# Side-chain replacements in a minibinder for biotin–[acetyl-CoA-carboxylase] ligase

The target is biotin–[acetyl-CoA-carboxylase] ligase from a Latescibacteria bacterium.

Target sequence: MVIFRPMFGVPLYRYHTVTSTNDVALRLAEEGAPEGTLVLADEQTEGRGRWGRSWHSPEGKGIWASLILRPEGEVGGDLSSWIALGIARALREVAGVEAEVKFPNDVTVGGRKLAGVLVERSTGAYIVGFGVNLLQRKEDFPPELREVATSLFLETGKDWDAEDLLREILERIEEVYGRLRGSPRSGHRELRSSLRGFPQGEAHLEDDRPS

Starting binder: LIKLARLEELIGLEMYQDEDNIYYKDDEYKNVVIVTKADNAIIEVIVLESKKDLDKWVKRKVESGDISFLPN

Computed backbone of the complex, before any changes:
């Protein structure tokens, strides 16, 4: 028997400039956009992080994307950590960087932020925003970020094709999402053992999103 | 404009094709190119910022031979 499932990233909504890809994805989800729908933009003018923070999203320098997920039942507050793990794995496999997940939602190399995840909820859907720094040189970051942020270019010395990397990221996200849905309790233990900075002996979940 | 692309909205639009896909030019309201597989599954929506940008996008793709006009 052949098992078919939707490919993440189809349909793809491709924009040049948006306020935030999460804003677009929220509206598409309200109109019934299916699981796996991806919003991609070259630039975000109001990119968001946790707790009302901003995410620096310069034109053409990274992947600025939002994925619509529609799991049956509730997923715990650790969804952003699972997504970050998928991104970190893709970056290790494609680019050979030592990407790690810093709990709850950051992907880091040497303690410097390379990618971030923000999950927001719509009726019947989760909007999974992620940003990956690809091509920034140090001067492309605002001064206050230069010691705490990095890019794939800074770590590898290479220019990277965003579409090839995005495909690998989406494949790894689909894998970790399948683990989350297929075996929640054993998956939760696996996730904890893979996270940097997770409090030992405590069940701490993502702290800024309803579930 | 942020709107879910729907199959019923493709009726009457100018169509173009490549080896695998059909491209629908919607220059009336949305300034988008909607891309489907031959069996009408929507796989991509390319959002342009203006009718002028949409016309330029289509013209470039036709002139390069990447897509060709498909009469309805």
């Amino acid at each position: 028997m052949v098992i078919f499932r939707p490919m993440f990233g189809v349909p793809l909504y491709r924009y040049h400039t948006v306020t935030s890809t999460n804003d677009v994805a929220l509206r598409l989800a309200e109109e019934g956009a299916p699981e796996g729908t991806l919003v991609l933009a070259d630039e975000q003018t109001e990119g968001r992080g946790r707790w009302g923070r901003s995410w620096h999203s310069p034109e053409g320098k990274g992947i600025w994307a939002s994925l619509i997920l529609r799991p049956e039942g509730e997923v715990g507050g650790d969804l952003s950590s699972w997504i970050a793990l998928g991104i970190a794995r893709a970056l290790r496999e494609v680019a050979g960087v030592e990407a790690e997940v810093k709990f709850p939602n950051d992907v880091t190399v040497g303690g410097r932020k390379l990618a971030g995840v923000l999950v927001e909820r719509s009726t019947g859907a989760y909007i999974v925003g992620f940003g990956v720094n690809l091509l920034q040189r140090k001067e492309d970051f605002p001064p206050e970020l230069r010691e705490v942020a990095t890019s794939l270019f800074l770590e590898t010395g290479k220019d990277w094709d965003a579409e090839d990397l995005l495909r690998e990221i989406l494949e790894r996200i689909e894998e970790v999402y399948g683990r989350l849905r297929g075996s929640p309790r054993s998956g939760h233990r696996e996730l904890r053992s893979s996270l940097r900075g997770f409090p030992q002996g405590e069940a701490h979940l993502e702290d800024d999103r309803p579930s | 404009l942020i709107k879910l692309a729907r199959l019923e909205e493709l009726i009457g639009l100018e169509m173009y094709q490549d080896e695998d896909n059909i491209y629908y030019k919607d220059d009336e309201y949305k300034n988008v190119v909607i891309v489907t597989k031959a069996d009408n599954a929507i796989i991509e929506v390319i959002v342009l910022e203006s009718k002028k940008d949409l016309d330029k996008w289509v013209k470039r793709k036709v002139e390069s031979g990447d897509i060709s006009f498909l009469p309805n």

All structures and binding effects described here, however plausible, are computed predictions rather than measurements.

## L to I at position 4

What happens when the binder's loop residue L4 becomes its isomer, isoleucine?

Result: Predicted binding is stronger. I4 keeps the backbone hydrogen bond to target E31 and the packing against E31 and A33, and also reaches G32. Branching nearer the backbone may fit this surface better. This candidate becomes the current lead.

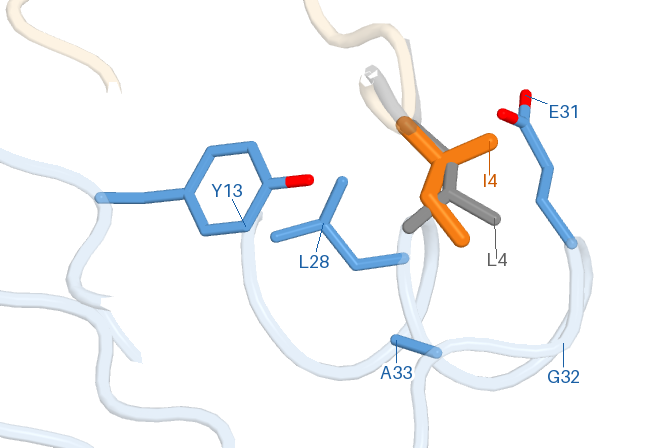
L to I at position 4, with the old side chain gray, the new one orange, and target Y13, L28, E31, G32 and A33 blue. The close-ups each come from a single predicted structure, whose polar contacts are dashed; the text counts only contacts that most of the models share.

## I to E at position 43

How does glutamate fare in place of I43, on the binder's fourth strand?

Result: There is a large predicted loss. I43 rests against target V10 and pairs its backbone with L12, whereas the candidate has no reliable bound arrangement. A charge probably suits this hydrophobic contact poorly, and I43 stays.

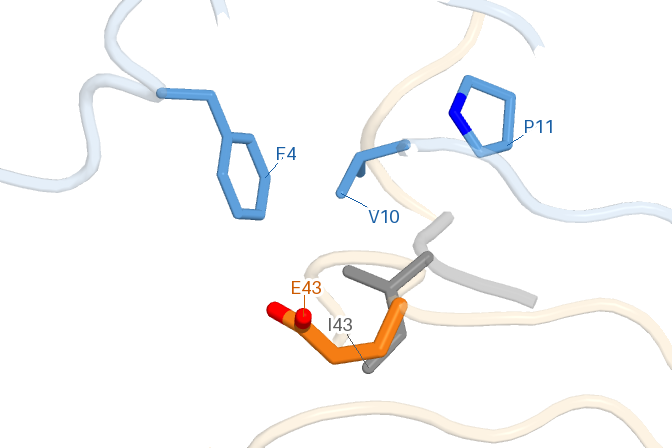
I to E at position 43, near target F4, V10 and P11.

## T to S at position 36

Does removing a methyl group from T36, on the binder's third strand, matter?

Result: The replacement is predicted to boost binding. Neither residue touches the target consistently in this comparison, so the contacts do not explain the gain. S36 is carried forward.

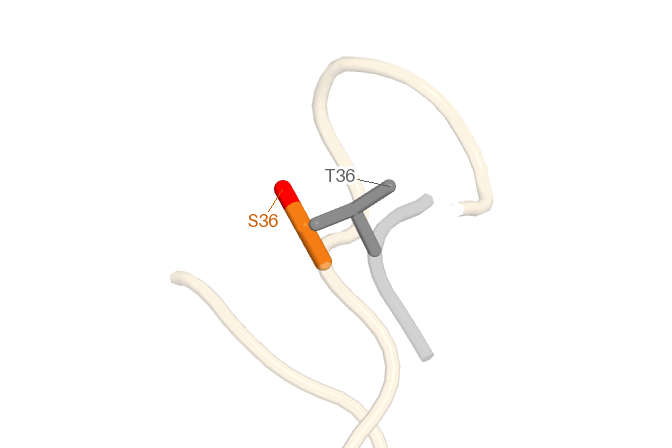
T to S at position 36, with no target residue close enough to draw.

## E to D at position 44 and E to R at position 49

What follows from shortening binder E44 while reversing the charge of E49?

Result: Predicted binding is much weaker, and neither replacement is kept. In the current lead, E44 lies against target L12 and forms a salt bridge with R14, while binder E49 grazes target H16 and T17. The candidate cannot be placed with confidence. Aspartate may be too short to preserve the bridge, but the new arginine could also be responsible.

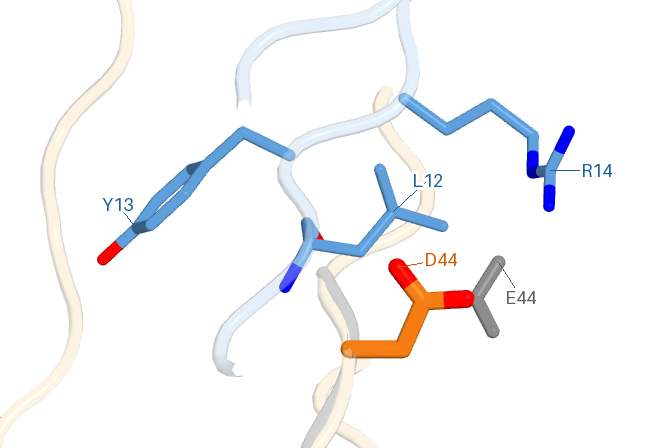
E to D at position 44, overlaid on the earlier design's pose, with target L12, Y13 and R14.

## K to L at position 3

What does leucine do in place of the binder's loop residue K3?

Result: It is predicted to diminish binding, so K3 stays. The lysine only brushes target Y13, L28 and E31. L3 packs against target R27 and makes a backbone hydrogen bond to E31, and binder R6 gains a bond to the E31 backbone. However, binder I2 loses its hold on target V24, R27 and L28, which seems to outweigh the new contacts.

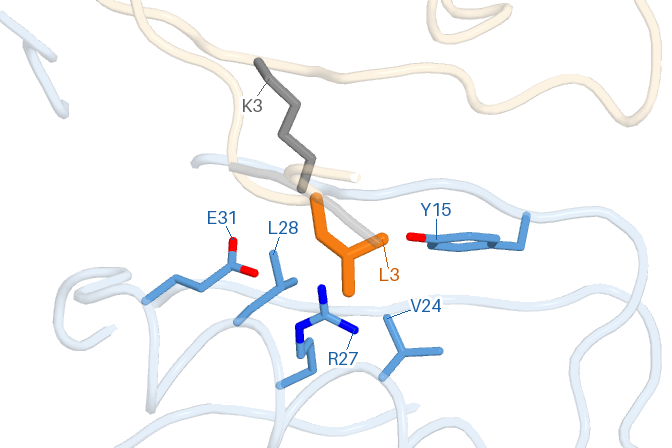
K to L at position 3, with target Y15, V24, R27, L28 and E31.

## V to T at position 45

How does threonine, similar in shape but polar, compare with binder V45?

Result: The predicted loss is large, and V45 is retained. Both residues pack against target Y13 and pair with the backbone of L12 and R14. Yet binder I4 and A5 lose their backbone hydrogen bonds to target E31 and Y13, respectively. A hydroxyl at this nonpolar contact may unsettle the binder's loop.

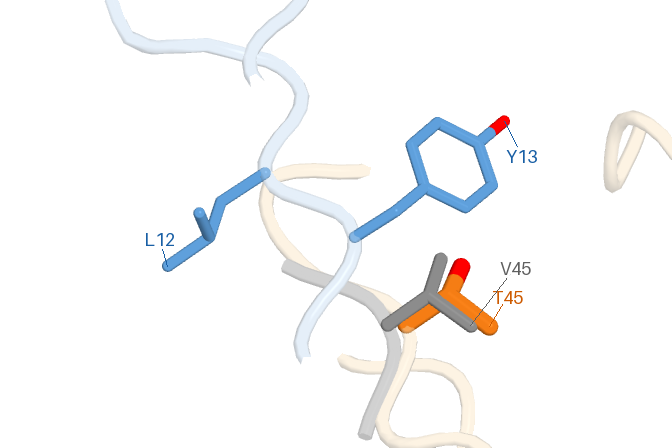
V to T at position 45, beside target L12 and Y13.

## V to I at position 45

What if binder V45 grows by one carbon, to isoleucine?

Result: Predicted binding is about the same. I45 preserves the backbone bonds to target L12 and R14 and the contact with Y13, while binder I46 now leans on target R14. The site apparently accepts a slightly larger hydrophobic group without rewarding it. The current lead stands.

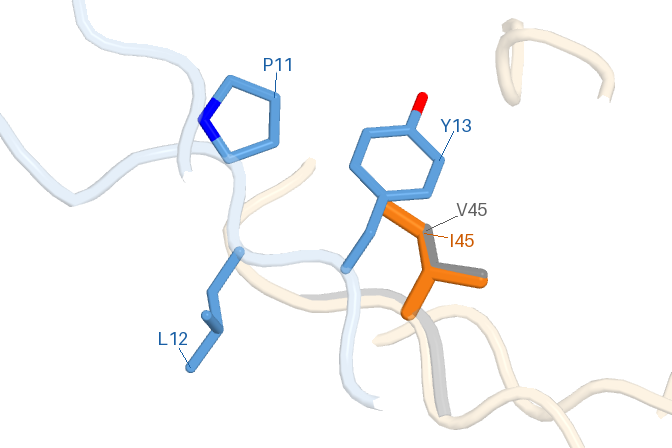
V to I at position 45, beside target P11, L12 and Y13.

## I to V at position 4 and N to R at position 31

What comes of trimming binder I4 to valine while N31 becomes arginine?

Result: The pair brings a predicted gain and is carried forward. V4 retains the contacts with target E31 and A33 and touches L28 instead of G32. Binder R6 also gains a hydrogen bond to the target's E31 backbone. Binder position 31 has no stable target contact before or after, but neither replacement is tested alone, so the credit cannot be assigned.

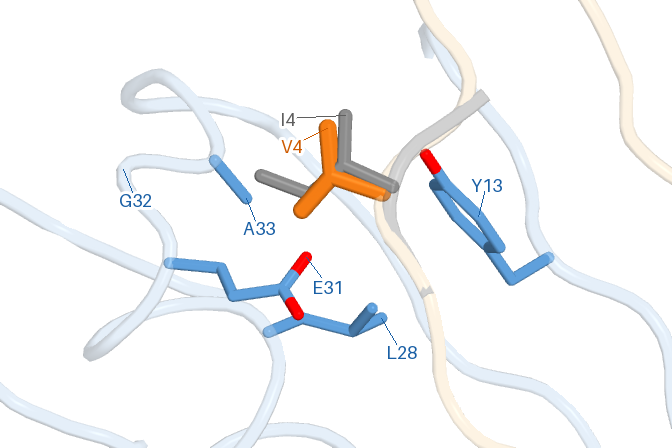
I to V at position 4, with target Y13, L28, E31, G32 and A33.

## K to W at position 3 and R to K at position 6

How does the binder respond to tryptophan for K3 together with lysine for R6?

Result: Predicted binding is weaker, and both are dropped. W3 packs against target E31, which K3 only skims, but K6 lacks the bond that R6 makes to that residue's backbone. Binder V4 loses its bond to E31 too. Either the bulky ring or the missing guanidinium group could be disturbing the loop.

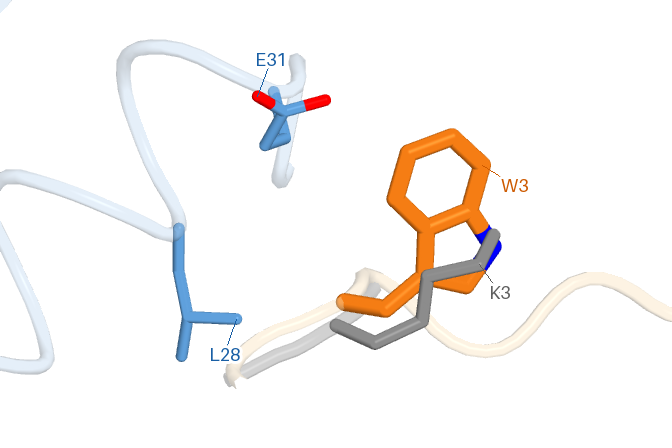
K to W at position 3, near target L28 and E31.

## I to V at position 46

What is the effect of shortening binder I46 to valine?

Result: Predicted binding is essentially unchanged, and I46 remains. Both side chains make only glancing contact with target R14, so the deleted carbon probably contributes little.

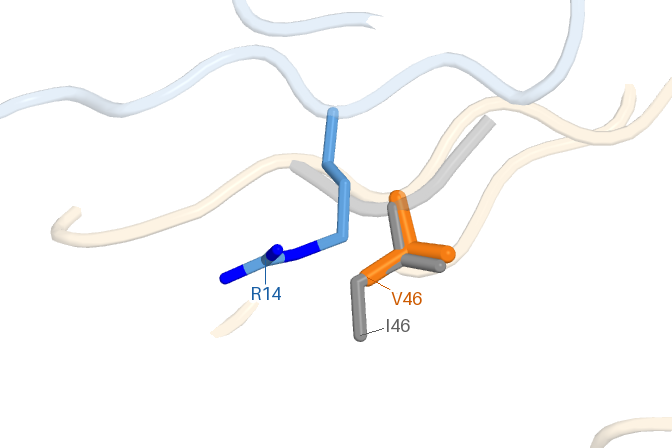
I to V at position 46, beside target R14.

## V to P at position 4 and E to D at position 49

What happens when binder V4 becomes proline and E49 becomes aspartate?

Result: There is no clear predicted gain or loss, so the current lead stands. Proline has no amide hydrogen, and the backbone bond to target E31 disappears, but packing against L28, E31 and A33 persists. Binder D49 grazes target H16 and no longer T17. Packing may matter more than the bond at position 4, although the replacements could offset each other.

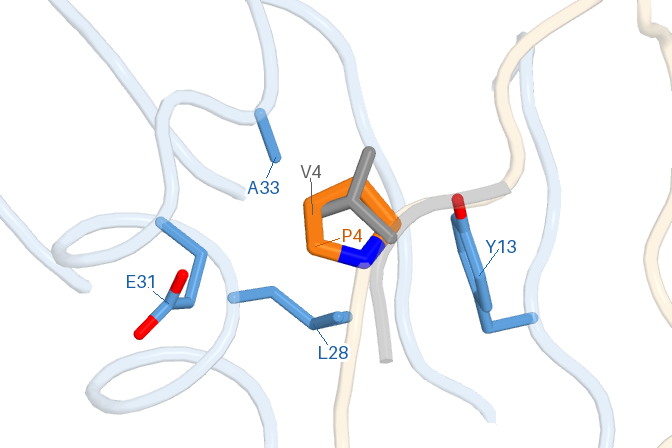
V to P at position 4, with target Y13, L28, E31 and A33.

## E to D at position 49

How does aspartate for binder E49 fare alone?

Result: Predicted binding holds level, and E49 stays. A faint contact with target H16 and T17 becomes a faint contact with H16 alone, suggesting that the length of this peripheral acid matters little.

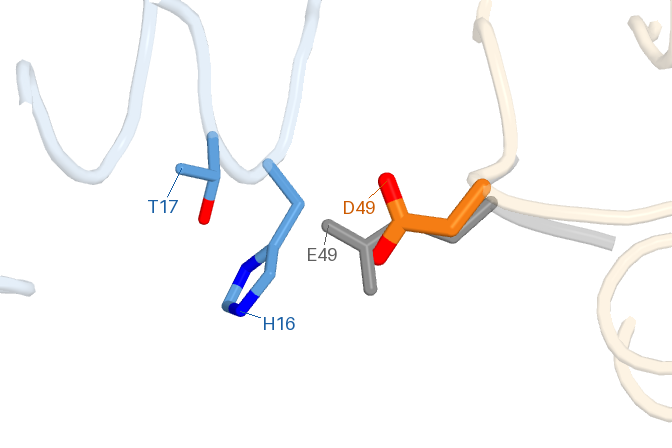
E to D at position 49, near target H16 and T17.

## A to G at position 5

What if the binder's loop residue A5 is reduced to glycine?

Result: This is predicted to diminish binding, so A5 is kept. Both residues make the backbone hydrogen bond to target Y13, leaving no explanation in the contacts. Glycine's flexibility may make the loop costlier to hold in place.

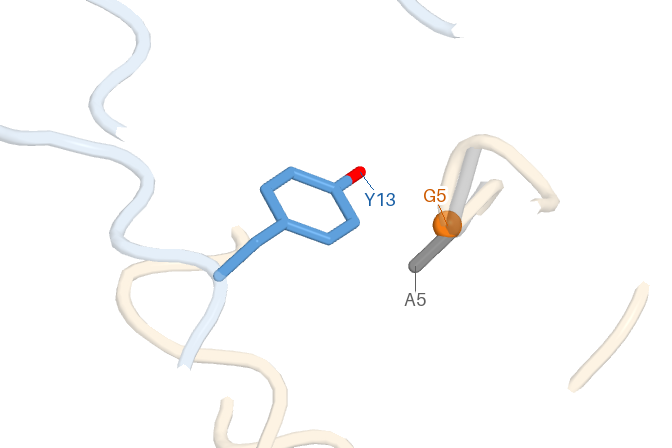
A to G at position 5, beside target Y13.

## D to L at position 39 and E to D at position 49

What follows when leucine replaces binder D39 and aspartate replaces E49?

Result: Predicted binding hardly moves, and neither replacement is adopted. L39 gives up the salt bridge to target R5, while D49 forms a hydrogen bond to target H16. These changes may cancel, or both may be minor.

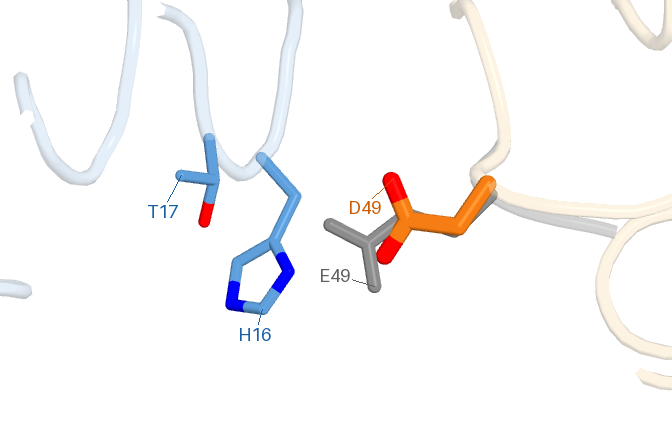
E to D at position 49, with target H16 and T17.

## I to V at position 2 and V to I at position 45

How does a candidate with valine for I2 and isoleucine for V45 compare?

Result: It roughly matches the current lead in predicted binding and is not carried forward. V2 still covers target V24, R27 and L28, and I45 maintains the contacts with target L12, Y13 and R14. Similar branched, nonpolar side chains appear to do the same jobs.

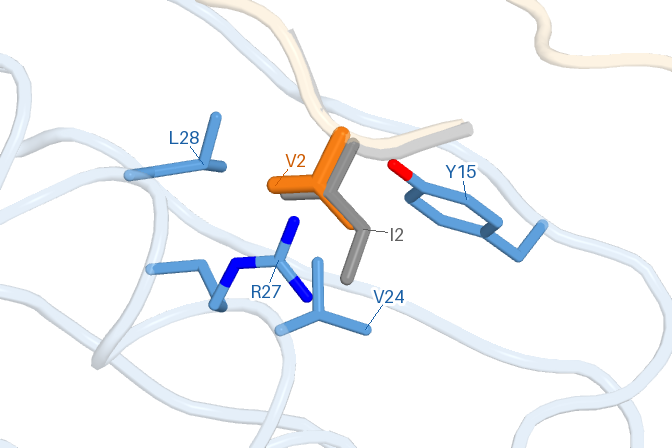
I to V at position 2, with target Y15, V24, R27 and L28.

## V to R at position 45

What does arginine do in place of binder V45?

Result: Predicted binding is far weaker, so V45 stays. Valine packs against target Y13 between backbone bonds to L12 and R14, whereas arginine yields no dependable model of the complex. A long, charged side chain probably cannot be accommodated at this nonpolar contact.

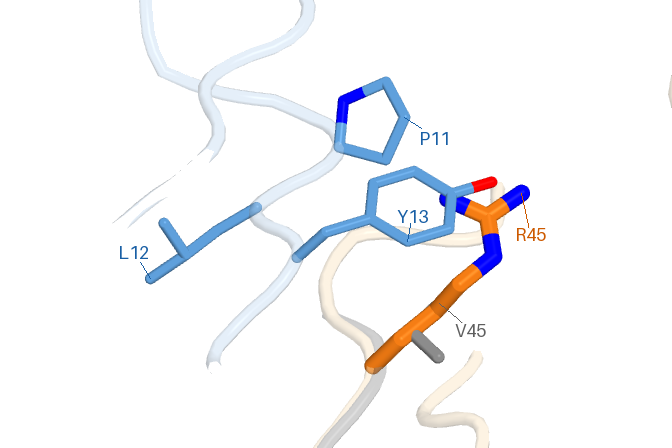
V to R at position 45, overlaid on the earlier design's pose, with target P11, L12 and Y13.

## K to F at position 3 and S to Y at position 36

What comes of two aromatic replacements in the binder, phenylalanine for K3 and tyrosine for S36?

Result: The candidate shows a predicted loss and is set aside. F3, like K3, only brushes target Y13, L28 and E31. In the current lead, S36 now hydrogen-bonds to target R5, a contact Y36 lacks. That may account for the loss, though F3 could contribute.

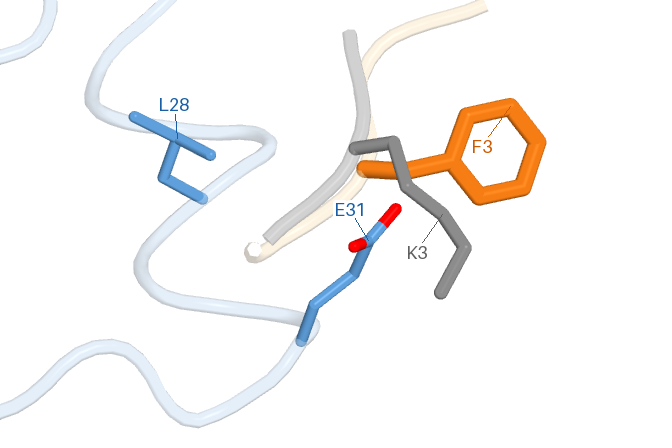
K to F at position 3, near target L28 and E31.

## A to V at position 38

What happens when the binder's loop residue A38 is enlarged to valine?

Result: No appreciable change in binding is predicted, and A38 remains. Alanine sits against target I3, while valine finds no lasting contact, suggesting that this packing is dispensable.

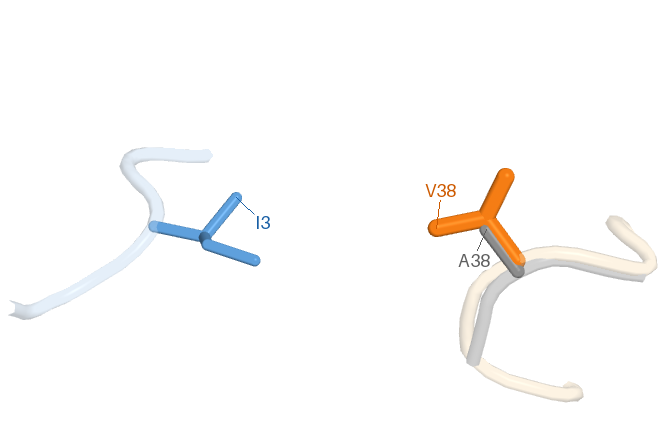
A to V at position 38, near target I3.

## The final design and what the target favors

The best design combines L to V at position 4, N to R at position 31 and T to S at position 36. Its predicted binding is much stronger than that of the starting binder, and its interface is modelled with confidence.

Final binder: LIKVARLEELIGLEMYQDEDNIYYKDDEYKRVVIVSKADNAIIEVIVLESKKDLDKWVKRKVESGDISFLPN

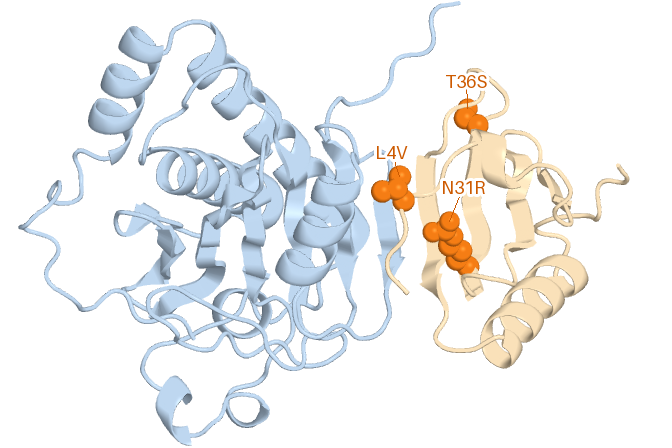
The whole final complex, with the target pale blue, the binder pale orange and the side chains that differ from the start as orange spheres.

The predictions favor a binder strand whose positions 43, 45 and 47 pair with the backbone of target L12 and R14 while laying hydrophobic side chains against V10, Y13 and Y15. Isoleucine suits position 43, and valine or isoleucine suits 45. Glutamate at 44 supplies a salt bridge to target R14, though its individual worth is untested.

They also favor a binder loop resting on the target helix from V24 to E31, with branched nonpolar residues at 2 and 4, lysine at 3, alanine at 5, and arginine at 6 to reach the E31 backbone. Elsewhere, serine is preferred at binder position 36, where it can bond to target R5. Positions 38, 39 and 46 tolerate the replacements tried, and 49 accepts either acid.

Above all, the predictions argue against an acid at binder position 43 and a polar or charged residue at 45. They also disfavor aspartate at 44 combined with arginine at 49, glycine at 5 and, less certainly, large hydrophobic residues at 3, where only leucine is tested alone.